Reading substitutions in a minibinder against a halobacterial PepSY domain

The target, a PepSY domain-containing protein from Halobacteria: MVDVPDEETAAEIAERYAEAECTGQFGTVTDVGKQDAEWVVAFETHTFSETYTHRVRITERVGNVIAHERSSRFE

The starting design, a 78-residue minibinder: SNVYDVLSKSEKNELRHAINFLKVARLVKNGAETIDLSKYFNEDKILTAEEAKEKIKRSMPRIKARYEKIMEKIRKAA

Computed backbone of the complex, before any changes:
Amino acid sequence: MVDVPDEETAAEIAERYAEAECTGQFGTVTDVGKQDAEWVVAFETHTFSETYTHRVRITERVGNVIAHERSSRFE
Amino acid sequence: SNVYDVLSKSEKNELRHAINFLKVARLVKNGAETIDLSKYFNEDKILTAEEAKEKIKRSMPRIKARYEKIMEKIRKAA
Repeated sequence: MVDVPDEETAAEIAERYAEAECTGQFGTVTDVGKQDAEWVVAFETHTFSETYTHRVRITERVGNVIAHERSSRFE
Repeated sequence: SNVYDVLSKSEKNELRHAINFLKVARLVKNGAETIDLSKYFNEDKILTAEEAKEKIKRSMPRIKARYEKIMEKIRKAA
């Protein structure tokens, strides 16, 4: 029994995390993968004029975000 | 029925951003001296009209294209 049984649940956790921890509005989920009982969700956030890409790792069993990588675009 | 249901969650989010961008562009066109971005985006920043105009000029083509693509999908579903 896991708290994050599918891609939709993983993406919802990533969105909630981004709303609390990331600058910009949550945009498009670009990839959702699972490996070794962890989900990896890639997504974009949009500030007024910039787009940032993100990857988060989420534990399948309890839905904890345990890692966050952000890439900035300056142009 | 609700025409937004033809949009994915990602498309709904992208549309919301585009609508908010266009609202800011209209405020600047109508003479706003400053724009508090926290009112429209999850972004703790206040721009002057001049800063906003430059960013609008750079981003408007991309944002309008995205808006029109999503709106076309809605029209086809209606």

The site on the target includes helical Glu15, the loop and strand from Cys22 to Val29, and a strand carrying Glu44 and His46 that leads into a loop bearing Thr47, Phe48 and Ser49. All structures and binding effects here are computational predictions, with no experimental measurements behind them. Each step makes substitutions in the binder and is compared with the best design so far.

Problem: Val24 in the binder's first helix rests on target Phe48, while Lys55 in its second helix lies against target Phe48 and Ser49. What do V24F and K55E do?

Solution: Predicted affinity is higher, and both substitutions are carried forward. Glu55 adds a hydrogen bond to target Ser49, and Phe24 meets target Phe48, now joined by binder Ile35. Fuller nonpolar packing may help, as may the new bond.

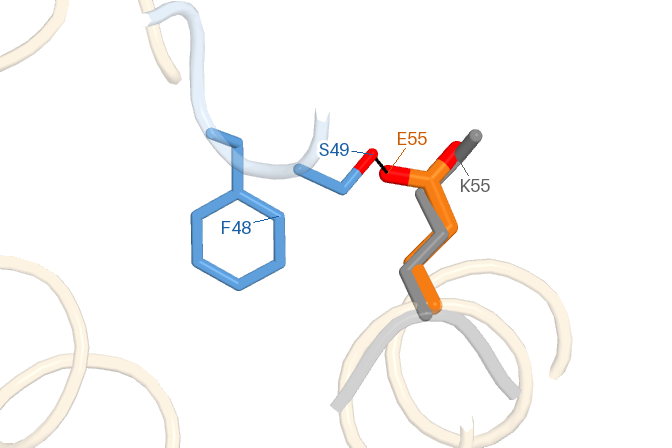
K55E near target Phe48 and Ser49, with the old side chain gray, the new one orange and target residues blue. Dashes in these pictures mark polar contacts in a single prediction; the text goes by what most predictions agree on, which may be fewer bonds.

Problem: In a binder loop, Tyr40 makes a backbone hydrogen bond to target Gln25, and Glu43 touches target Thr47 and bonds to the Phe48 backbone. How do Y40F and E43L fare?

Solution: The variant comes out far behind in the prediction, with no reliable bound structure. Leucine cannot make side-chain hydrogen bonds, which may matter here, though the hydroxyl lost at position 40 could also contribute.

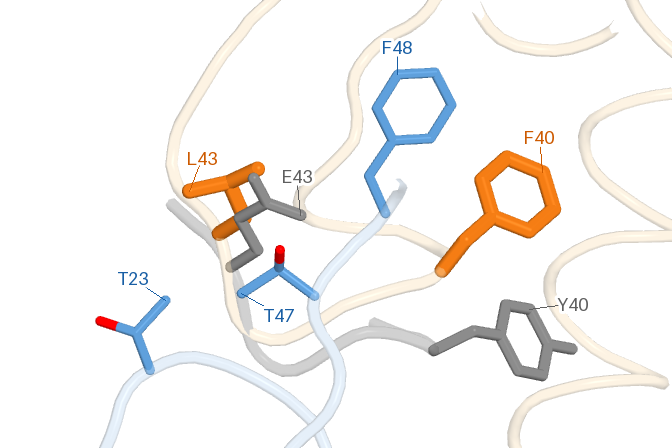
E43L and Y40F with target Thr23, Thr47 and Phe48.

Problem: Binder Phe24 and loop residue Phe41 both contact target Phe48, and Phe41 also pairs its backbone with target Gly24. What follows from F24L and F41T?

Solution: This is a much poorer predicted binder, and its placement is uncertain. Removing both rings plausibly leaves too little nonpolar surface around target Phe48.

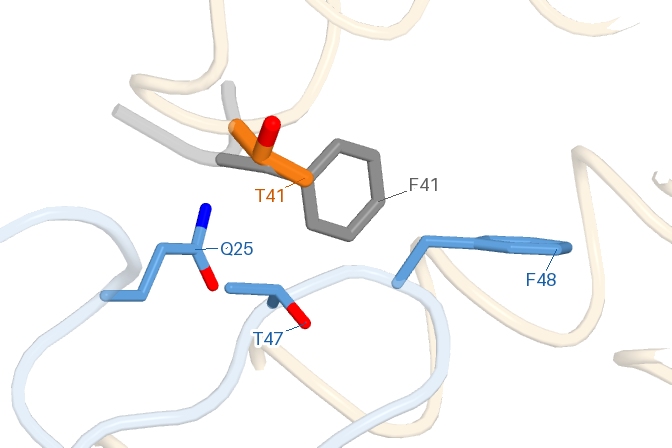
F41T with target Gln25, Thr47 and Phe48.

Problem: Asn13 in the binder's first helix lies against target Phe26 and Gly27, bonding to the Gly27 backbone. Arg58 in the second helix bonds to target Ser49 and forms a salt bridge with Glu50. What about N13Q and R58K?

Solution: Predicted affinity is much lower. Gln13 bonds to target Glu15 instead of the strand backbone, and Lys58 makes no lasting contact. Both substitutions preserve general chemistry, so side-chain length and shape probably matter.

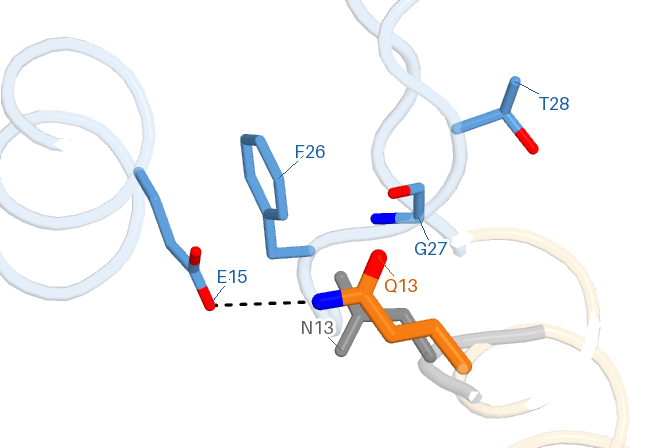
N13Q with target Glu15, Phe26, Gly27 and Thr28.

Problem: In the binder's first helix, Arg16 grazes target Gln25 and Phe26, and Ala18 has no consistent target contact. What is the effect of R16K and A18Y?

Solution: The design is expected to be a far weaker binder. Lys16 only brushes target Gln25, and Tyr18 stays off the target. Elsewhere, binder Asn20, Ile35 and Glu55 lose interactions, but the contacts at the substituted positions do not explain the drop.

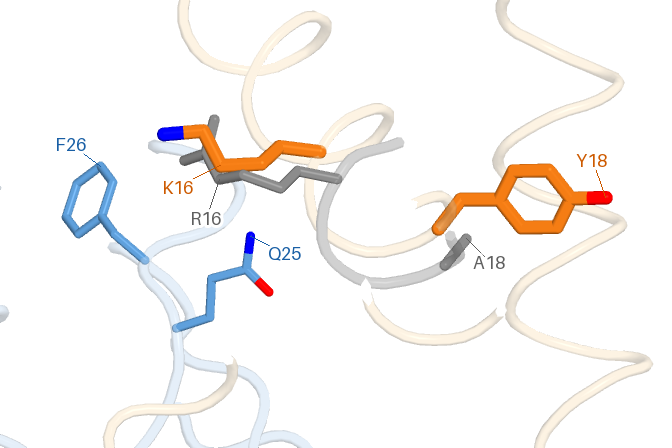
R16K and A18Y with target Gln25 and Phe26.

Problem: On that same helix, His17 lies against target Gln25 and His46 and bonds to the Thr47 backbone, while Phe21 touches target Phe48. How does H17R with F21W compare?

Solution: It falls far behind in the prediction, and no trustworthy complex emerges. Either larger side chain may fit poorly against the target loop.

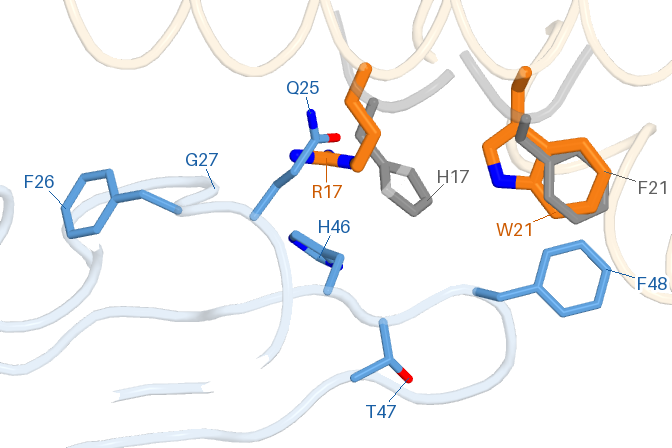
H17R and F21W with target Gln25 to Gly27 and His46 to Phe48.

Problem: Binder Phe41 contacts target Phe48 and the Gly24 backbone, while Arg66 in the second helix skims target His46. What happens with F41Y and R66Q?

Solution: Predicted affinity drops sharply. Tyr41 keeps those contacts and also reaches target Gln25 and Thr47, while Gln66 loses touch. Binder His17 gives up its bond to target Thr47, so the added hydroxyl may disturb neighboring interactions.

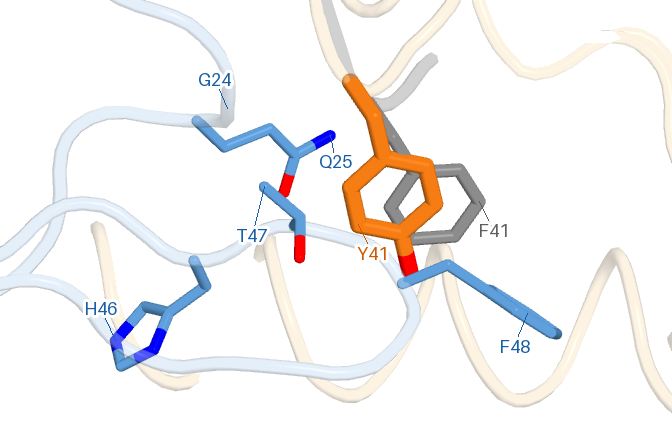
F41Y with target Gly24, Gln25, His46, Thr47 and Phe48.

Problem: Ser10 in the binder's first helix touches target Thr28 and bonds to the Val29 backbone. Binder Glu55 contacts target Phe48 and bonds to Ser49. What do S10Y and E55P bring?

Solution: The result is a better predicted binder and becomes the best design so far. Tyr10 lies across target Thr28 and Val29, while Pro55 only grazes Ser49. Binder His17 gains a bond to the target Phe48 backbone, and binder Arg62 bonds to target Thr51. Broader coverage of the strand may outweigh the hydrogen bonds given up, although neither substitution is tested alone.

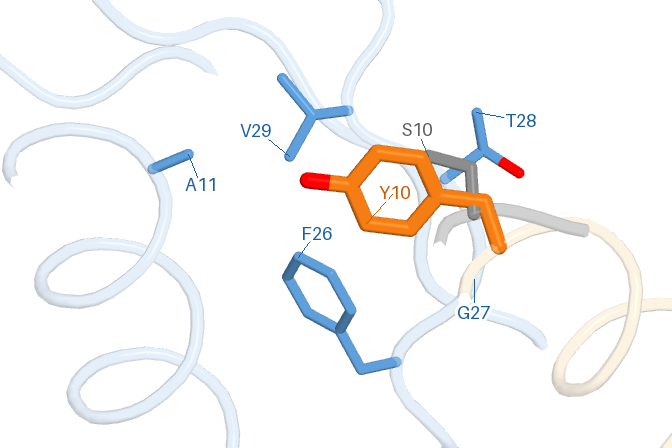
S10Y with target Ala11 and Phe26 to Val29.

Problem: Binder Tyr10 covers target Thr28 and Val29, and binder Phe41 now rests on target Thr47 and Phe48. Where do Y10K and F41L lead?

Solution: Much weaker binding is expected, and the model finds no dependable arrangement. Flexible lysine and smaller leucine probably cannot replace the flat rings on these patches.

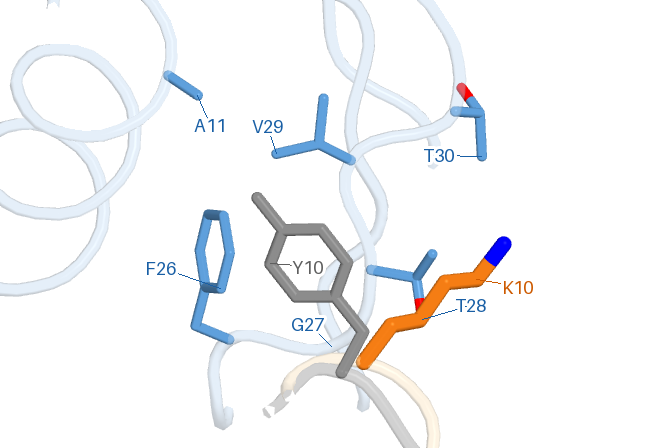
Y10K, with the variant laid onto the earlier design's pose, beside target Ala11 and Phe26 to Thr30.

Problem: Binder Phe21 and loop residue Leu37 both press on target Phe48. What comes of F21L and L37M?

Solution: Predicted affinity is far lower, with no convincing binding geometry. Both replacements are hydrophobic, suggesting that the pocket for target Phe48 depends on shape as well.

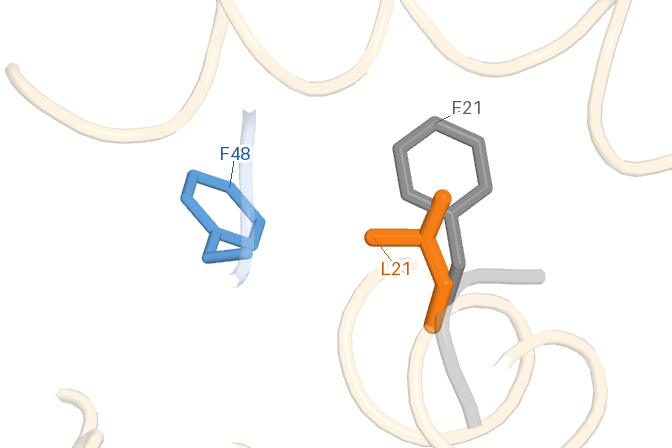
F21L with target Phe48.

Problem: Glu14 in the binder's first helix bonds to target His46 and to the side chain and backbone of Thr28, but sits near the like-charged target Glu44. Binder Phe24 touches target Phe48. How do E14L and F24V perform?

Solution: They make a much poorer predicted binder. Leu14 barely reaches target His46. Val24 still touches target Phe48, but binder Ile35 no longer does. Losing the glutamate's bonds may cost more than relieving its repulsion gains, and the smaller valine may add to the loss.

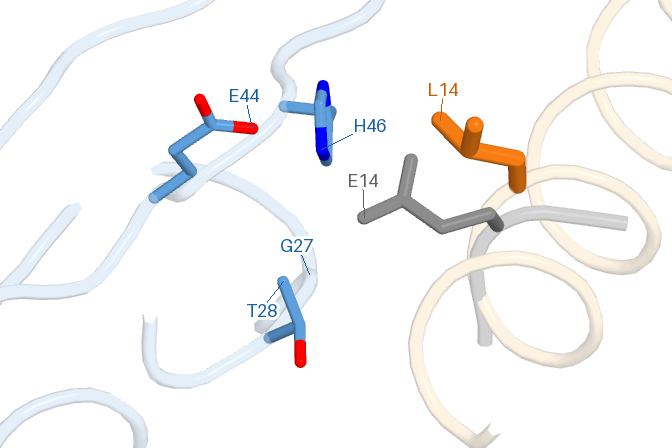
E14L with target Gly27, Thr28, Glu44 and His46.

Problem: Binder Glu14 links target Thr28 and His46, and binder Phe41 sits on target Thr47 and Phe48. What results from E14D and F41Y?

Solution: The pair lands well behind in the prediction, by a large margin. Asp14 retains the charge but seems too short to make the bonds. Tyr41 keeps its packing, yet, as in the earlier F41Y variant, binder His17 loses its hold on the target backbone.

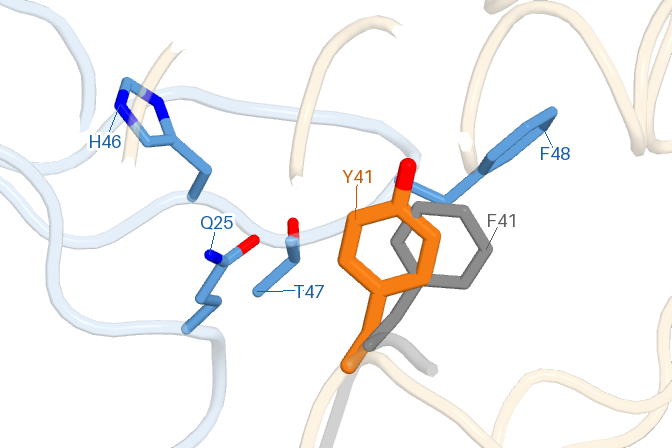
F41Y with target Gln25, His46, Thr47 and Phe48.

Problem: Next to binder Phe41, which contacts target Thr47 and Phe48, Asn42 bonds to the backbone of target Cys22 and Gly24. What do F41Q and N42H do?

Solution: Predicted affinity is lower. Gln41 only skims target Gln25, and His42 only skims Gly24. Binder Tyr40 and Leu47 now pack against target Phe48, perhaps partly offsetting the lost ring and hydrogen bonds.

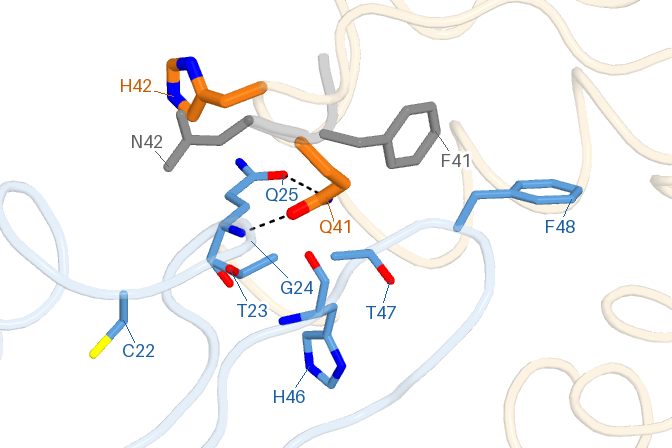
N42H and F41Q with target Cys22 to Gln25 and His46 to Phe48.

Problem: Binder Asn13 bonds to the target Gly27 backbone, and binder Glu43 touches target Thr47 and bonds to the Phe48 backbone. How do N13A and E43Q fare?

Solution: A far weaker binder is expected. Gln43 preserves the glutamate's contacts, but Ala13 cannot make the asparagine's bond, and neighboring Glu14 lets go of target Thr28. This suggests a loosened grip on the strand, though the lost charge at position 43 may also count.

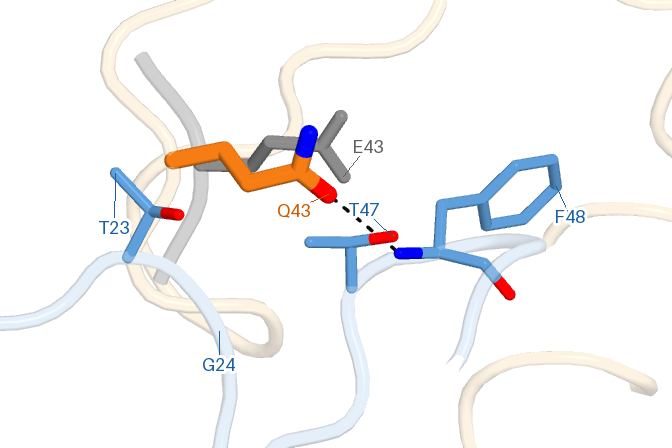
E43Q with target Thr23, Gly24, Thr47 and Phe48.

Problem: Binder Phe41 and Glu43 both meet target Thr47 and Phe48, the glutamate through a hydrogen bond to the Phe48 backbone. What about F41Q with E43F?

Solution: The prediction puts this design far behind. Gln41 again just brushes target Gln25, while Phe43 lies against target Thr23 and Thr47 without the bond. A ring at position 43 apparently cannot stand in for one at 41.

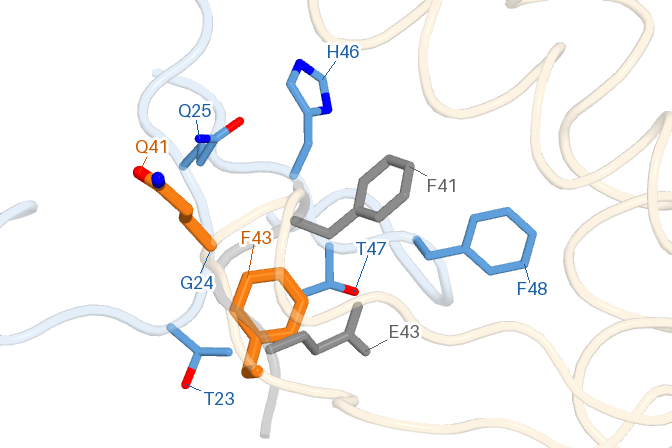
F41Q and E43F, with the old binder laid onto the new pose, beside target Thr23 to Gln25 and His46 to Phe48.

Problem: Binder Phe41 rests on target Thr47 and Phe48. Arg62 in the second helix bonds to target Thr51 and the Ser49 backbone and touches Glu75. What follows from F41D and R62S?

Solution: Predicted affinity is much lower. Asp41 touches target Thr47 and bonds to the Phe48 backbone but no longer covers its ring, and Ser62 only grazes target Arg73. Lost nonpolar packing and lost reach are both plausible causes.

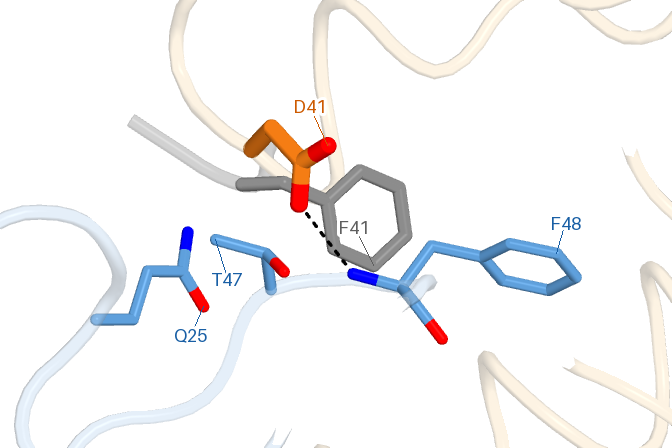
F41D with target Gln25, Thr47 and Phe48.

Problem: Ile56 in the binder's second helix contacts target Phe48, as does binder Phe41, which also touches target Thr47. How do F41L and I56M compare?

Solution: This is a far poorer predicted binder. Both new residues still touch target Phe48, and Leu41 bonds through its backbone to target Gly24 and Gln25, but it leaves Thr47. Binder His17 loses its bonds to the target backbone, suggesting that the reshaped pocket holds the loop differently.

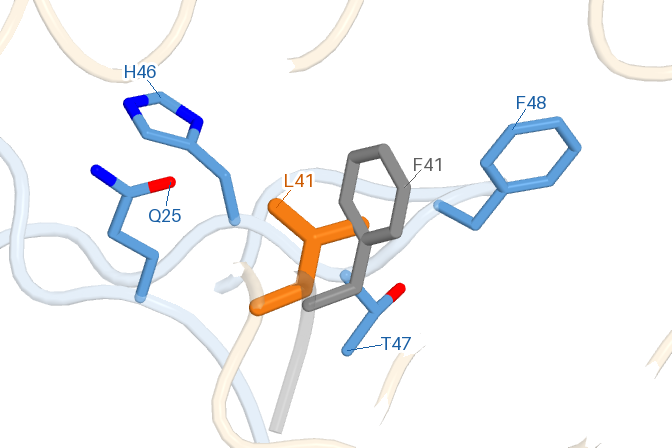
F41L with target Gln25, His46, Thr47 and Phe48.

Problem: Binder Phe21 meets target Phe48, and binder Asn42 bonds to the target backbone at Cys22 and Gly24. What is the effect of F21I and N42S?

Solution: Binding is expected to be much weaker. Ile21 still touches target Phe48, while Ser42 trades the backbone bonds for one to target Gln25. The asparagine's amide and the phenylalanine's ring may each fit in ways their replacements cannot.

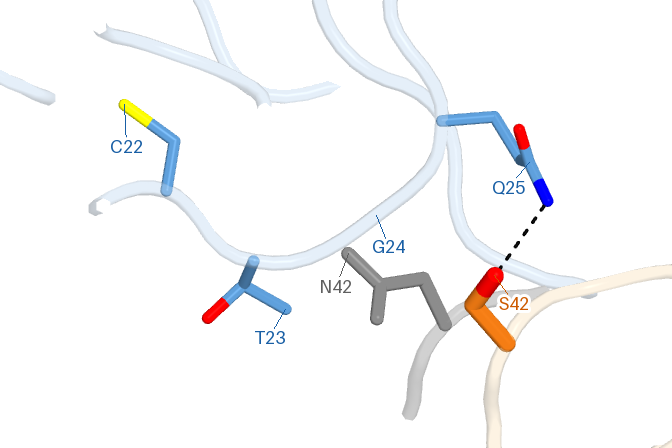
N42S with target Cys22, Thr23, Gly24 and Gln25.

Problem: Binder Glu14 bonds to target Thr28 and His46, and Leu47 on a binder strand lightly touches target Phe48. What happens with E14N and L47Y?

Solution: The variant comes out far behind in the prediction. Asn14 only skims target Gly27, Thr28 and His46, and Tyr47 only skims target Ser49. Like leucine and aspartate, asparagine probably lacks the reach needed at position 14.

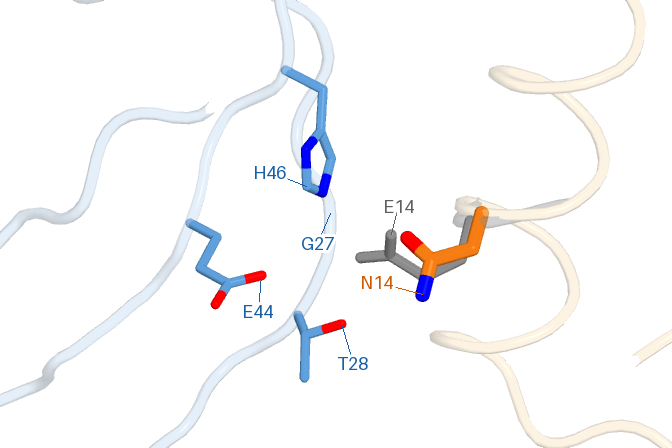
E14N with target Gly27, Thr28, Glu44 and His46.

The best design overall carries S10Y, V24F and proline in place of Lys55. Its predicted affinity is higher than the starting design's, and its interface is modelled with confidence.

Its sequence: SNVYDVLSKYEKNELRHAINFLKFARLVKNGAETIDLSKYFNEDKILTAEEAKEPIKRSMPRIKARYEKIMEKIRKAA

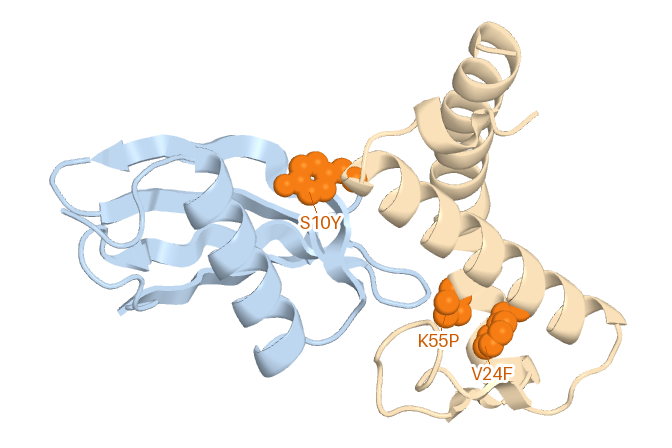
The whole final complex, with the target pale blue, the binder pale orange and side chains that differ from the start as orange spheres.

Because substitutions come in pairs, what this target wants from each position is an inference. The predictions favor a shaped hydrophobic pocket around target Phe48, built from binder Phe21, Phe24, Ile35, Leu37, Phe41 and Ile56, and an aromatic ring at binder position 10 over target Thr28 and Val29.

They also favor polar side chains of the right length. Binder Asn13, His17, Asn42 and Glu43 hold the target's backbone, Glu14 spans target Thr28 and His46, and Arg62 reaches target Ser49 and Thr51. Binder Lys9 pairs with target Glu15 but is never varied. The predictions argue against replacing the pocket's phenylalanines, even with similar residues, and against shortening Glu14 or giving up hydrogen bonds to the target's backbone at positions 13, 17, 42 and 43.